# Changing an antibody against a bacterial HEPN domain

The surface this antibody Fv covers is a mix of loops and helices, with aromatic and aliphatic side chains set among charged ones. It belongs to a bacterial HEPN domain-containing protein. All structures and binding changes described here are a computational model's predictions, and none has been observed in an experiment.

Target sequence: MNDVRPERAWFEKADQDLEMARRALGPEKPLPGMACYHAQQCAEKYLKGYLIAQSISFRFVHDLVYLTQLCTTQESVFEKLMSAAEILGEYGVTMRYPMEDLEEPDIEAAREAIELAEQVVALVRRVS

Starting antibody: VH: EVQLEQSGAELMKPGASVKISCKATGYSITDYEMEWIKQRPGHSLEWIGEIGSDEGLVYYNEKVKGKVTFTADASSNTAYMQLSSLTSEDSAVYYCAREFLKKIYWGQGTTLTVSS VL: DIELTQSPATLSVTPGDSVSLSCRASQSIHKLLHWYQQKSHESPRLLIKYANELISGIPSRFSGSGSGTDFTLSINSVETEDFGVYFCQQLNSFPVTFGGGTKLDIK

Modelled complex:
């Protein structure tokens, strides 16, 4: 029996983002900004994949607080990710624009971002 | 700085079609969604729908299905909303809006008047 | 569609007064609600995201509260620049919908 799971495509892309985030912090010429960007993308895609698995429509946005609030309507345990969503939300597409008011993330911020993305992944996998 | 500049006011006859533009500066329209909102005089704001930042996904309010088409042109950084089969009920101010850096930016509005 | 009912329709106040504007949803929208201000002949301006998150650049006299079906926008010590119409918007379910608005007038 084949079970077509459109959320799997989202999780697979998200796993690629997480791998890219880890590689961006390799020992040679680390790129903390890109690591943060890909960590945010991983979390975004996992939250969207969960919503797709639940047949919940969502807006075409990059806002992790919004996506986490929607996930919480289905499983209250997602409230635990709200702090992660707020922190990671700083790193989305904003990393592609030069911003005079934003400091570039350092290696420690990027490590935190990856850990937060891993928390999102773990929770989504646990409840899916 | 982020700005959304909409095309100018339109005076149209019933049955015609019109295309309202929303040009973005300060970011690529392919990075964020674009929403379209209608406001008739004496009425509240009505969400028309949105066009996604990637894959060209669109969501239309059921009330406007078949009347409205969203498109985007990355080379000109411009989003478009086309309204067809115009009636007097389509007379309104139309806004484009989108999120950037946790804020939502709105175009200045395009006034559409449909009269015979 | 989720219906948002705003009350009162009009609120007349003197600068310096503190006010509360109500928005009630026809079903739970959790905290997926925004507040907008619209002045005459202008585009709406976002004040509050997700019920209680104040937008950068908006004066701290504005605050939001509530969850589920009952939401409040509060303005502490209204200033003359605050007069206009206030709309709530829900983002919980498609289609996205707005309330009918509360007009804040000078008394």
């Amino acid at each position: 029996m084949n079970d077509v799971r459109p959320e799997r495509a989202w999780f697979e892309k998200a796993d690629q983002d997480l791998e890219m985030a880890r590689r961006a912090l390799g020992p040679e010429k680390p790129l903390p900004g890109m690591a943060c960007y890909h960590a945010q993308q991983c979390a975004e895609k996992y939250l969207k994949g969960y919503l797709i698995a639940q047949s919940i429509s969502f807006r075409f946005v990059h806002d992790l607080v919004y996506l986490t609030q929607l996930c919480t309507t289905q499983e209250s345990v997602f409230e635990k990710l709200m702090s992660a969503a707020e922190i990671l939300g700083e790193y989305g597409v904003t990393m592609r624009y030069p911003m005079e008011d934003l400091e570039e993330p350092d290696i420690e911020a990027a490590r935190e971002a990856i850990e937060l993305a891993e928390q999102v992944v773990a929770l989504v996998r646990r409840v899916s | 700085e982020v700005q959304l500049e909409q095309s100018g006011a339109e005076l149209m006859k019933p049955g015609a079609s019109v295309k309202i533009s929303c040009k973005a500066t300060g970011y690529s329209i392919t990075d964020y969604e674009m929403e379209w909102i209608k406001q008739r005089p004496g009425h509240s704001l009505e969400w028309i729908g949105e066009i996604g930042s990637d894959e060209g996904l669109v969501y239309y309010n059921e009330k406007v299905k078949g009347k409205v088409t969203f498109t985007a042109d990355a080379s000109s950084n411009t989003a478009y909303m086309q309204l067809s089969s115009l009636t007097s009920e389509d007379s309104a101010v139309y806004y484009c809006a989108r999120e950037f850096l946790k804020k939502i930016y709105w175009g200045q509005g395009t006034t559409l008047t449909v009269s015979s | 569609d989720i219906e948002l009912t705003q009350s009162p329709a009009t609120l007349s106040v003197t600068p310096g007064d503190s006010v509360s504007l109500s928005c009630r949803a026809s079903q739970s929208i959790h905290k997926l609600l925004h507040w907008y201000q619209q002045k005459s002949h202008e585009s709406p301006r976002l004040l509050i995201k997700y019920a209680n998150e104040l937008i950068s650049g908006i004066p701290s006299r504005f605050s939001g509260s509530g969850s589920g079906t009952d939401f409040t926008l509060s303005i502490n010590s209204v200033e003359t620049e605050d007069f206009g119409v206030y709309f709530c918007q829900q983002l919980n379910s498609f289609p996205v919908t707005f309330g009918g608005g509360t007009k804040l007038d000078i008394k």

The site runs from the target's S57 to D63 loop into a helix bearing V65, Y66, Q69, L70 and T73. A second helical stretch, from A85 to T94, leads to a loop with Y97 and M99.

HC and LC mark the antibody's heavy and light chains, each numbered sequentially, and residues without either label belong to the target. Every design is made from, and compared with, the best sequence so far, called the parent sequence.

## Design 1

HC I29->F + HC L101->R + LC V96->L is expected to enhance affinity. HC I29 had no stable contact, whereas the larger phenylalanine reaches the target's Y97 and M99, natural partners for an aromatic ring. HC R101 keeps the leucine's contact with T94 and trades M99 for a salt bridge to D101. LC L96 rests against R59, which valine only grazed.

The new packing and charge pairing plausibly outweigh the loss of HC Y27, HC S28 and HC D31 interactions with Y97, though no single change can take the credit. This becomes the parent sequence.

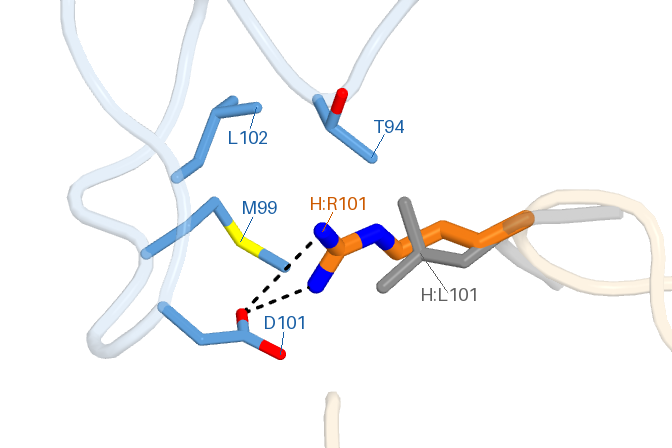
HC L101->R near target T94, M99, D101 and L102, with the old side chain in gray, the new one in orange and the target's residues in blue. Here and below, any dashes link polar atoms that lie close in one sampled model; the discussion ignores those that don't recur across predictions.

## Design 2

With HC F29->I + HC V58->T + LC L96->V, the modelled interface deteriorates. Restoring HC I29 gives up Y97 and M99, and restoring LC V96 gives up R59. HC position 58 only brushes F60 as either residue, so the lost packing is the likelier cause. The parent sequence stays.

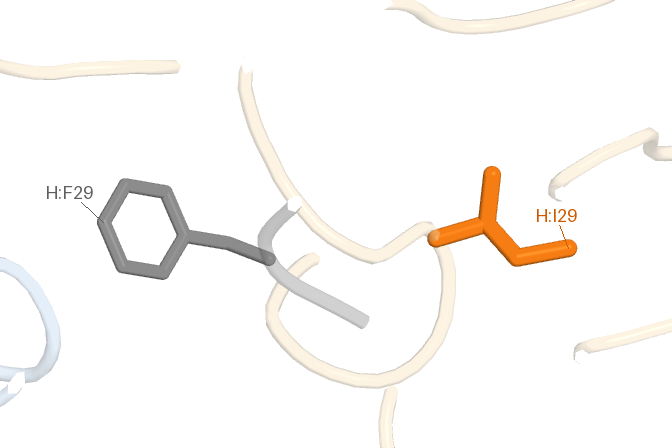
HC F29->I, with the old binder laid onto the new pose and no target residue close enough to draw.

## Design 3

HC Y32->I + HC L57->N is predicted to be neutral. Isoleucine loses the tyrosine's contact with target V93, while asparagine still lies against F60, suggesting that HC position 57 need not be hydrophobic. HC S53 gains a backbone hydrogen bond with F60, perhaps offsetting the loss of HC E33's salt bridge to R59. Neither change is kept.

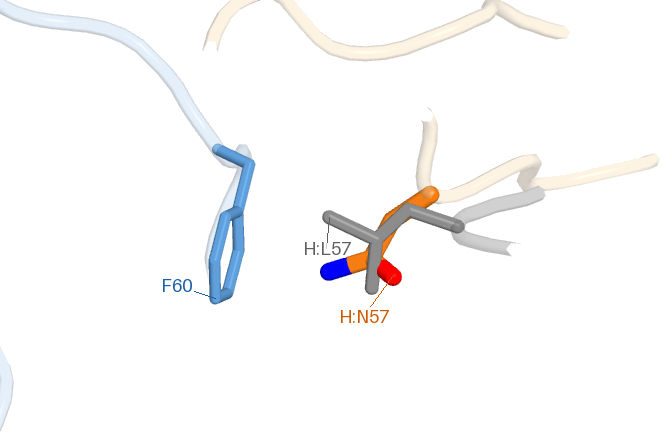
HC L57->N beside target F60.

## Design 4

After HC V58->W + HC E99->K + LC F94->L, the antibody is much less likely to bind, by the model. LC F94 lay along the target's S57, F58 and R59, but leucine touches only R59. HC W58 finds no lasting partner despite its size. HC K99 removes a like-charge pairing with D63 and sits against it, yet forms no salt bridge. Poorer coverage of the loop may contribute to the drop, and the parent sequence is retained.

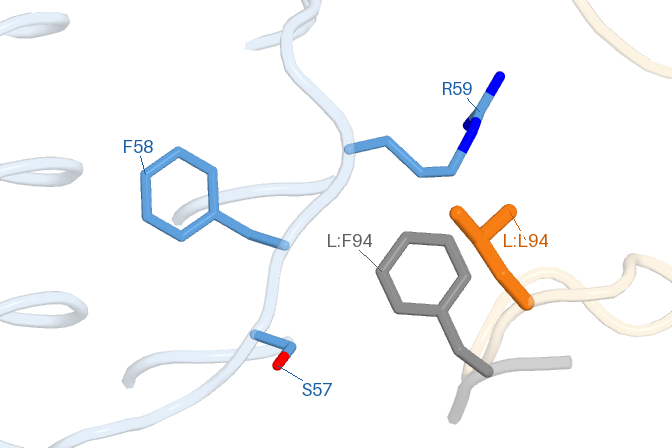
LC F94->L beside target S57, F58 and R59.

## Design 5

HC K102->Y + LC L91->E + LC N92->V is predicted to be beneficial. LC L91 simply leaned on target R59. Glutamate keeps that contact, adds a salt bridge and reaches Y66, joining HC E35 and HC E50 in an acidic cluster around the arginine.

HC Y102 gives up the lysine's salt bridge to E90, but meets V65 and hydrogen-bonds to the backbone of E86, a pairing that suits a ring tipped with a hydroxyl. LC position 92 remains marginal to L70 and T73. The glutamate and tyrosine are the likelier contributors, and all three changes enter the parent sequence.

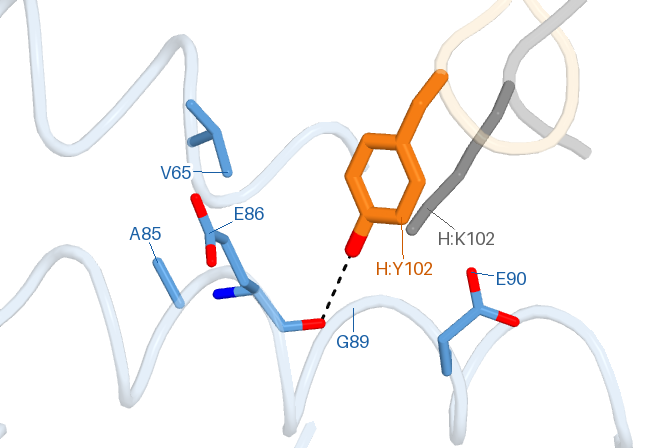
HC K102->Y among target V65, A85, E86, G89 and E90.

## Design 6

HC T30->G + HC G52->F + LC L32->F is expected to reduce affinity sharply. The model cannot place this antibody with confidence, so its contacts are unknown. In the parent sequence, HC T30 hydrogen-bonds to the target's R96 backbone, HC G52 lies just beside F60, and LC L32 fits against Q69 and L70. Either new ring might crowd the interface. The design is dropped.

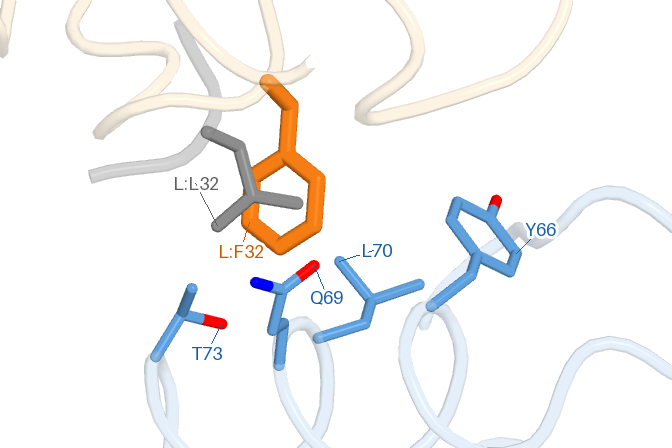
LC L32->F with target Y66, Q69, L70 and T73.

## Design 7

With HC G26->L + HC Y59->R + HC F100->G, predicted affinity is essentially unchanged. HC position 26 has no stable contact before or after. HC R59 preserves the tyrosine's packing on target F60 and adds a hydrogen bond to the F58 backbone, while HC G100 loses V93 and Y97. Gains and losses may cancel, or the HC F100 ring may matter little. The parent sequence stands.

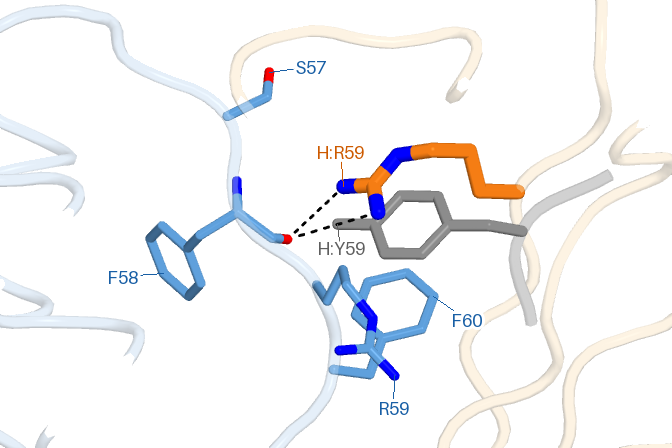
HC Y59->R beside target S57, F58, R59 and F60.

## Design 8

HC Y59->W + HC F100->L + LC Y50->L is predicted to be strongly deleterious. No reliable binding arrangement emerges. The original rings covered target F60 (HC Y59), V93 and Y97 (HC F100), and V65 and Q69 (LC Y50). Since design 7 tolerated losing the HC F100 ring, suspicion falls more on the bulky tryptophan or the missing LC tyrosine. Nothing is carried forward.

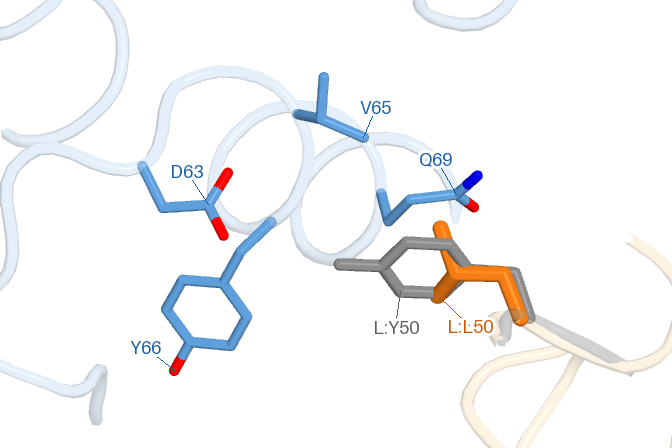
LC Y50->L laid onto the earlier design's pose, with target D63, V65, Y66 and Q69.

## Design 9

HC S28->L + LC F94->M leaves the antibody about as likely to bind, by the model. Flexible methionine covers the same target residues as phenylalanine, S57, F58 and R59, so an aromatic ring seems unnecessary there. HC position 28 only skims Y97 in either form. The parent sequence is unchanged.

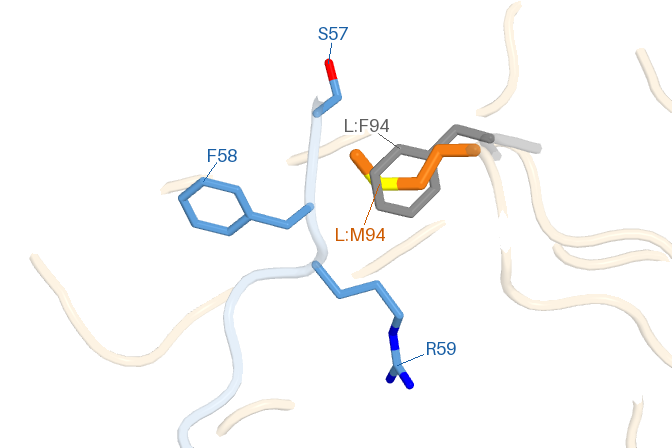
LC F94->M along target S57, F58 and R59.

## Design 10

With HC S28->T + HC R101->G + LC F94->Y, the modelled interface deteriorates badly. In the parent sequence, HC R101 now pairs with target E90 and rests on V93. Glycine loses the salt bridge and scarcely reaches V93. LC Y94 keeps the phenylalanine's partners and HC T28 stays peripheral to Y97, which makes the missing arginine the leading suspect. These changes are discarded.

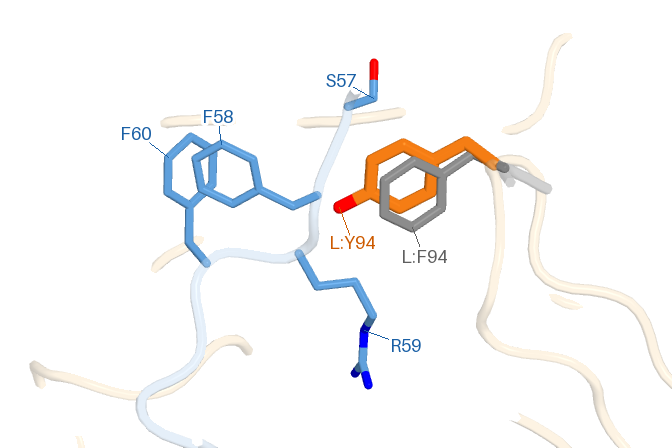
LC F94->Y beside target S57, F58, R59 and F60.

## Design 11

HC T30->S + LC F94->M is expected to enhance affinity. Methionine again spans target S57, F58 and R59, while serine loses the threonine's hydrogen bond to the R96 backbone. Elsewhere, HC F29 gains V93, HC R101 gains T94 and HC Y102 gains D63, although HC S53 loses its hydrogen bonds to F60 and H62.

The methionine was also in the neutral design 9, so the benefit may depend on the serine or on the combination. The contacts at the changed positions do not explain it. Both changes join the parent sequence.

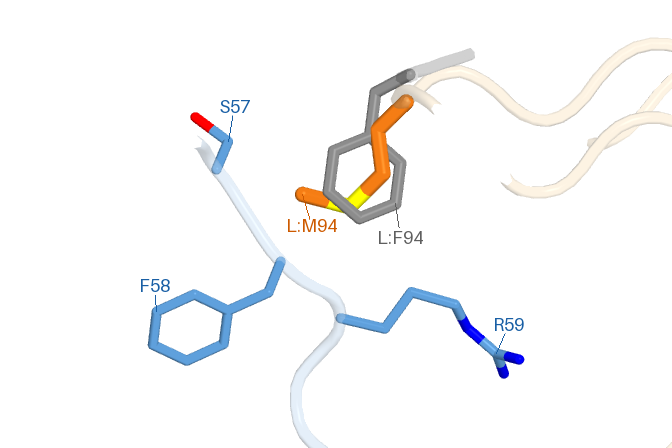
LC F94->M with target S57, F58 and R59.

## Design 12

HC E50->I + LC L32->K + LC L96->Y makes the antibody far less likely to bind, by the model. Its placement is too uncertain to read contacts. Isoleucine can make neither HC E50's salt bridge to target R59 nor its hydrogen bond to the F60 backbone. Lysine puts a charge where LC L32 met Q69 and L70, and tyrosine adds bulk where LC L96 met R59. Any of these could be responsible, and the parent sequence stays.

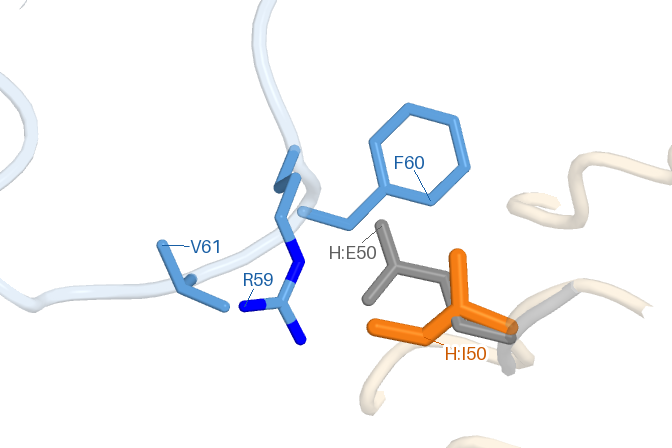
HC E50->I laid onto the earlier design's pose, with target R59, F60 and V61.

## Design 13

For HC R101->K + LC L32->N, the prediction is a large drop in affinity. Lysine keeps the positive charge but loses the salt bridge to target E90 and most of the contact with T94, so arginine's reach and shape may matter. LC N32 trades packing on Q69 and L70 for a hydrogen bond to Q69, leaving the hydrophobic L70 without this partner. Neither change is adopted.

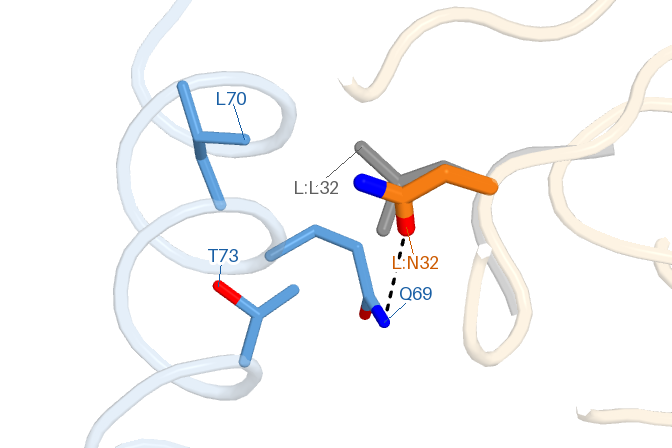
LC L32->N beside target Q69, L70 and T73.

## Design 14

HC D54->E + LC E91->L + LC M94->L is predicted to be highly deleterious. The longer HC E54 loses the aspartate's hydrogen bond to target H62. LC L91 still touches R59 but gives up the salt bridge and Y66, while LC L94 keeps S57 and F58 but loses R59. HC E50's salt bridge to R59 also goes, and a new one from HC E99 apparently does not compensate. The parent sequence is kept.

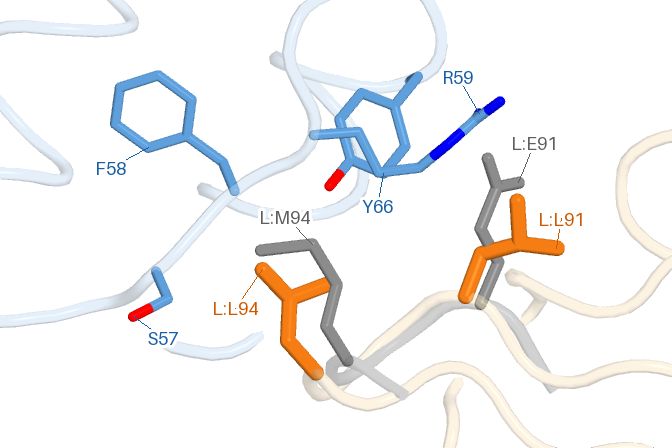
LC M94->L + LC E91->L with target S57, F58, R59 and Y66.

## Design 15

LC E91->L + LC M94->L is expected to reduce affinity greatly. The leucines lose the same contacts as in design 14, and HC E50 again loses its salt bridge to target R59. HC D54 is intact, yet its hydrogen bond to H62 disappears too. This pair is therefore enough for the predicted damage, probably by unsettling the residues around R59, though their separate shares are unknown. The design is set aside.

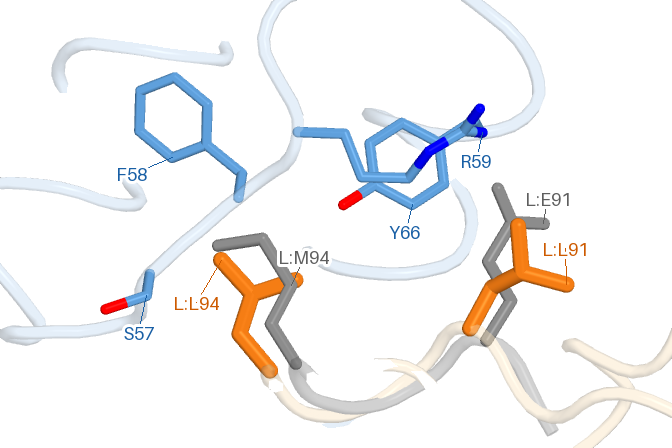
LC M94->L + LC E91->L beside target S57, F58, R59 and Y66.

## What this target wants

Design 11 is the best overall, with a confidently modelled interface and a far better prediction than the starting antibody. It carries HC I29->F + HC T30->S + HC L101->R + HC K102->Y + LC L91->E + LC N92->V + LC F94->M + LC V96->L.

Final sequence: VH: EVQLEQSGAELMKPGASVKISCKATGYSFSDYEMEWIKQRPGHSLEWIGEIGSDEGLVYYNEKVKGKVTFTADASSNTAYMQLSSLTSEDSAVYYCAREFRYKIYWGQGTTLTVSS VL: DIELTQSPATLSVTPGDSVSLSCRASQSIHKLLHWYQQKSHESPRLLIKYANELISGIPSRFSGSGSGTDFTLSINSVETEDFGVYFCQQEVSMPLTFGGGTKLDIK

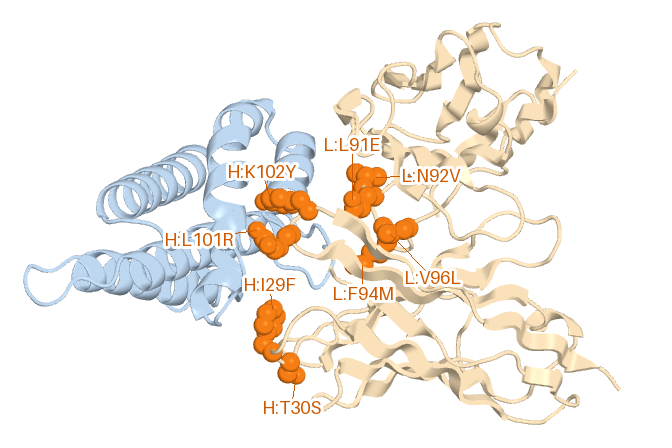
The whole final complex, with the target in pale blue, the binder in pale orange and side chains that differ from the start as orange spheres.

Changes always came in groups, so preferences at single positions are inferences. The predictions favor surrounding target R59 with glutamates at HC 35, HC 50 and LC 91, backed by nonpolar packing from LC M94 and LC L96. Next door, HC L57 and HC Y59 cover F60, with some apparent tolerance for polar replacements, and HC D54 hydrogen-bonds to H62.

Across the rest of the site, they favor an aromatic HC F29 against V93, Y97 and M99, and arginine at HC 101 to reach E90 and T94. Tyrosines at HC 102 and LC 50 flank V65, and a medium-sized hydrophobic LC L32 fits Q69 and L70.

The predictions argue against removing the acids around R59, replacing HC R101 with glycine or lysine, and putting a polar residue or a ring at LC 32. They also disfavor leucine at LC 94, which each time covers less of the S57 to R59 stretch than phenylalanine or methionine does.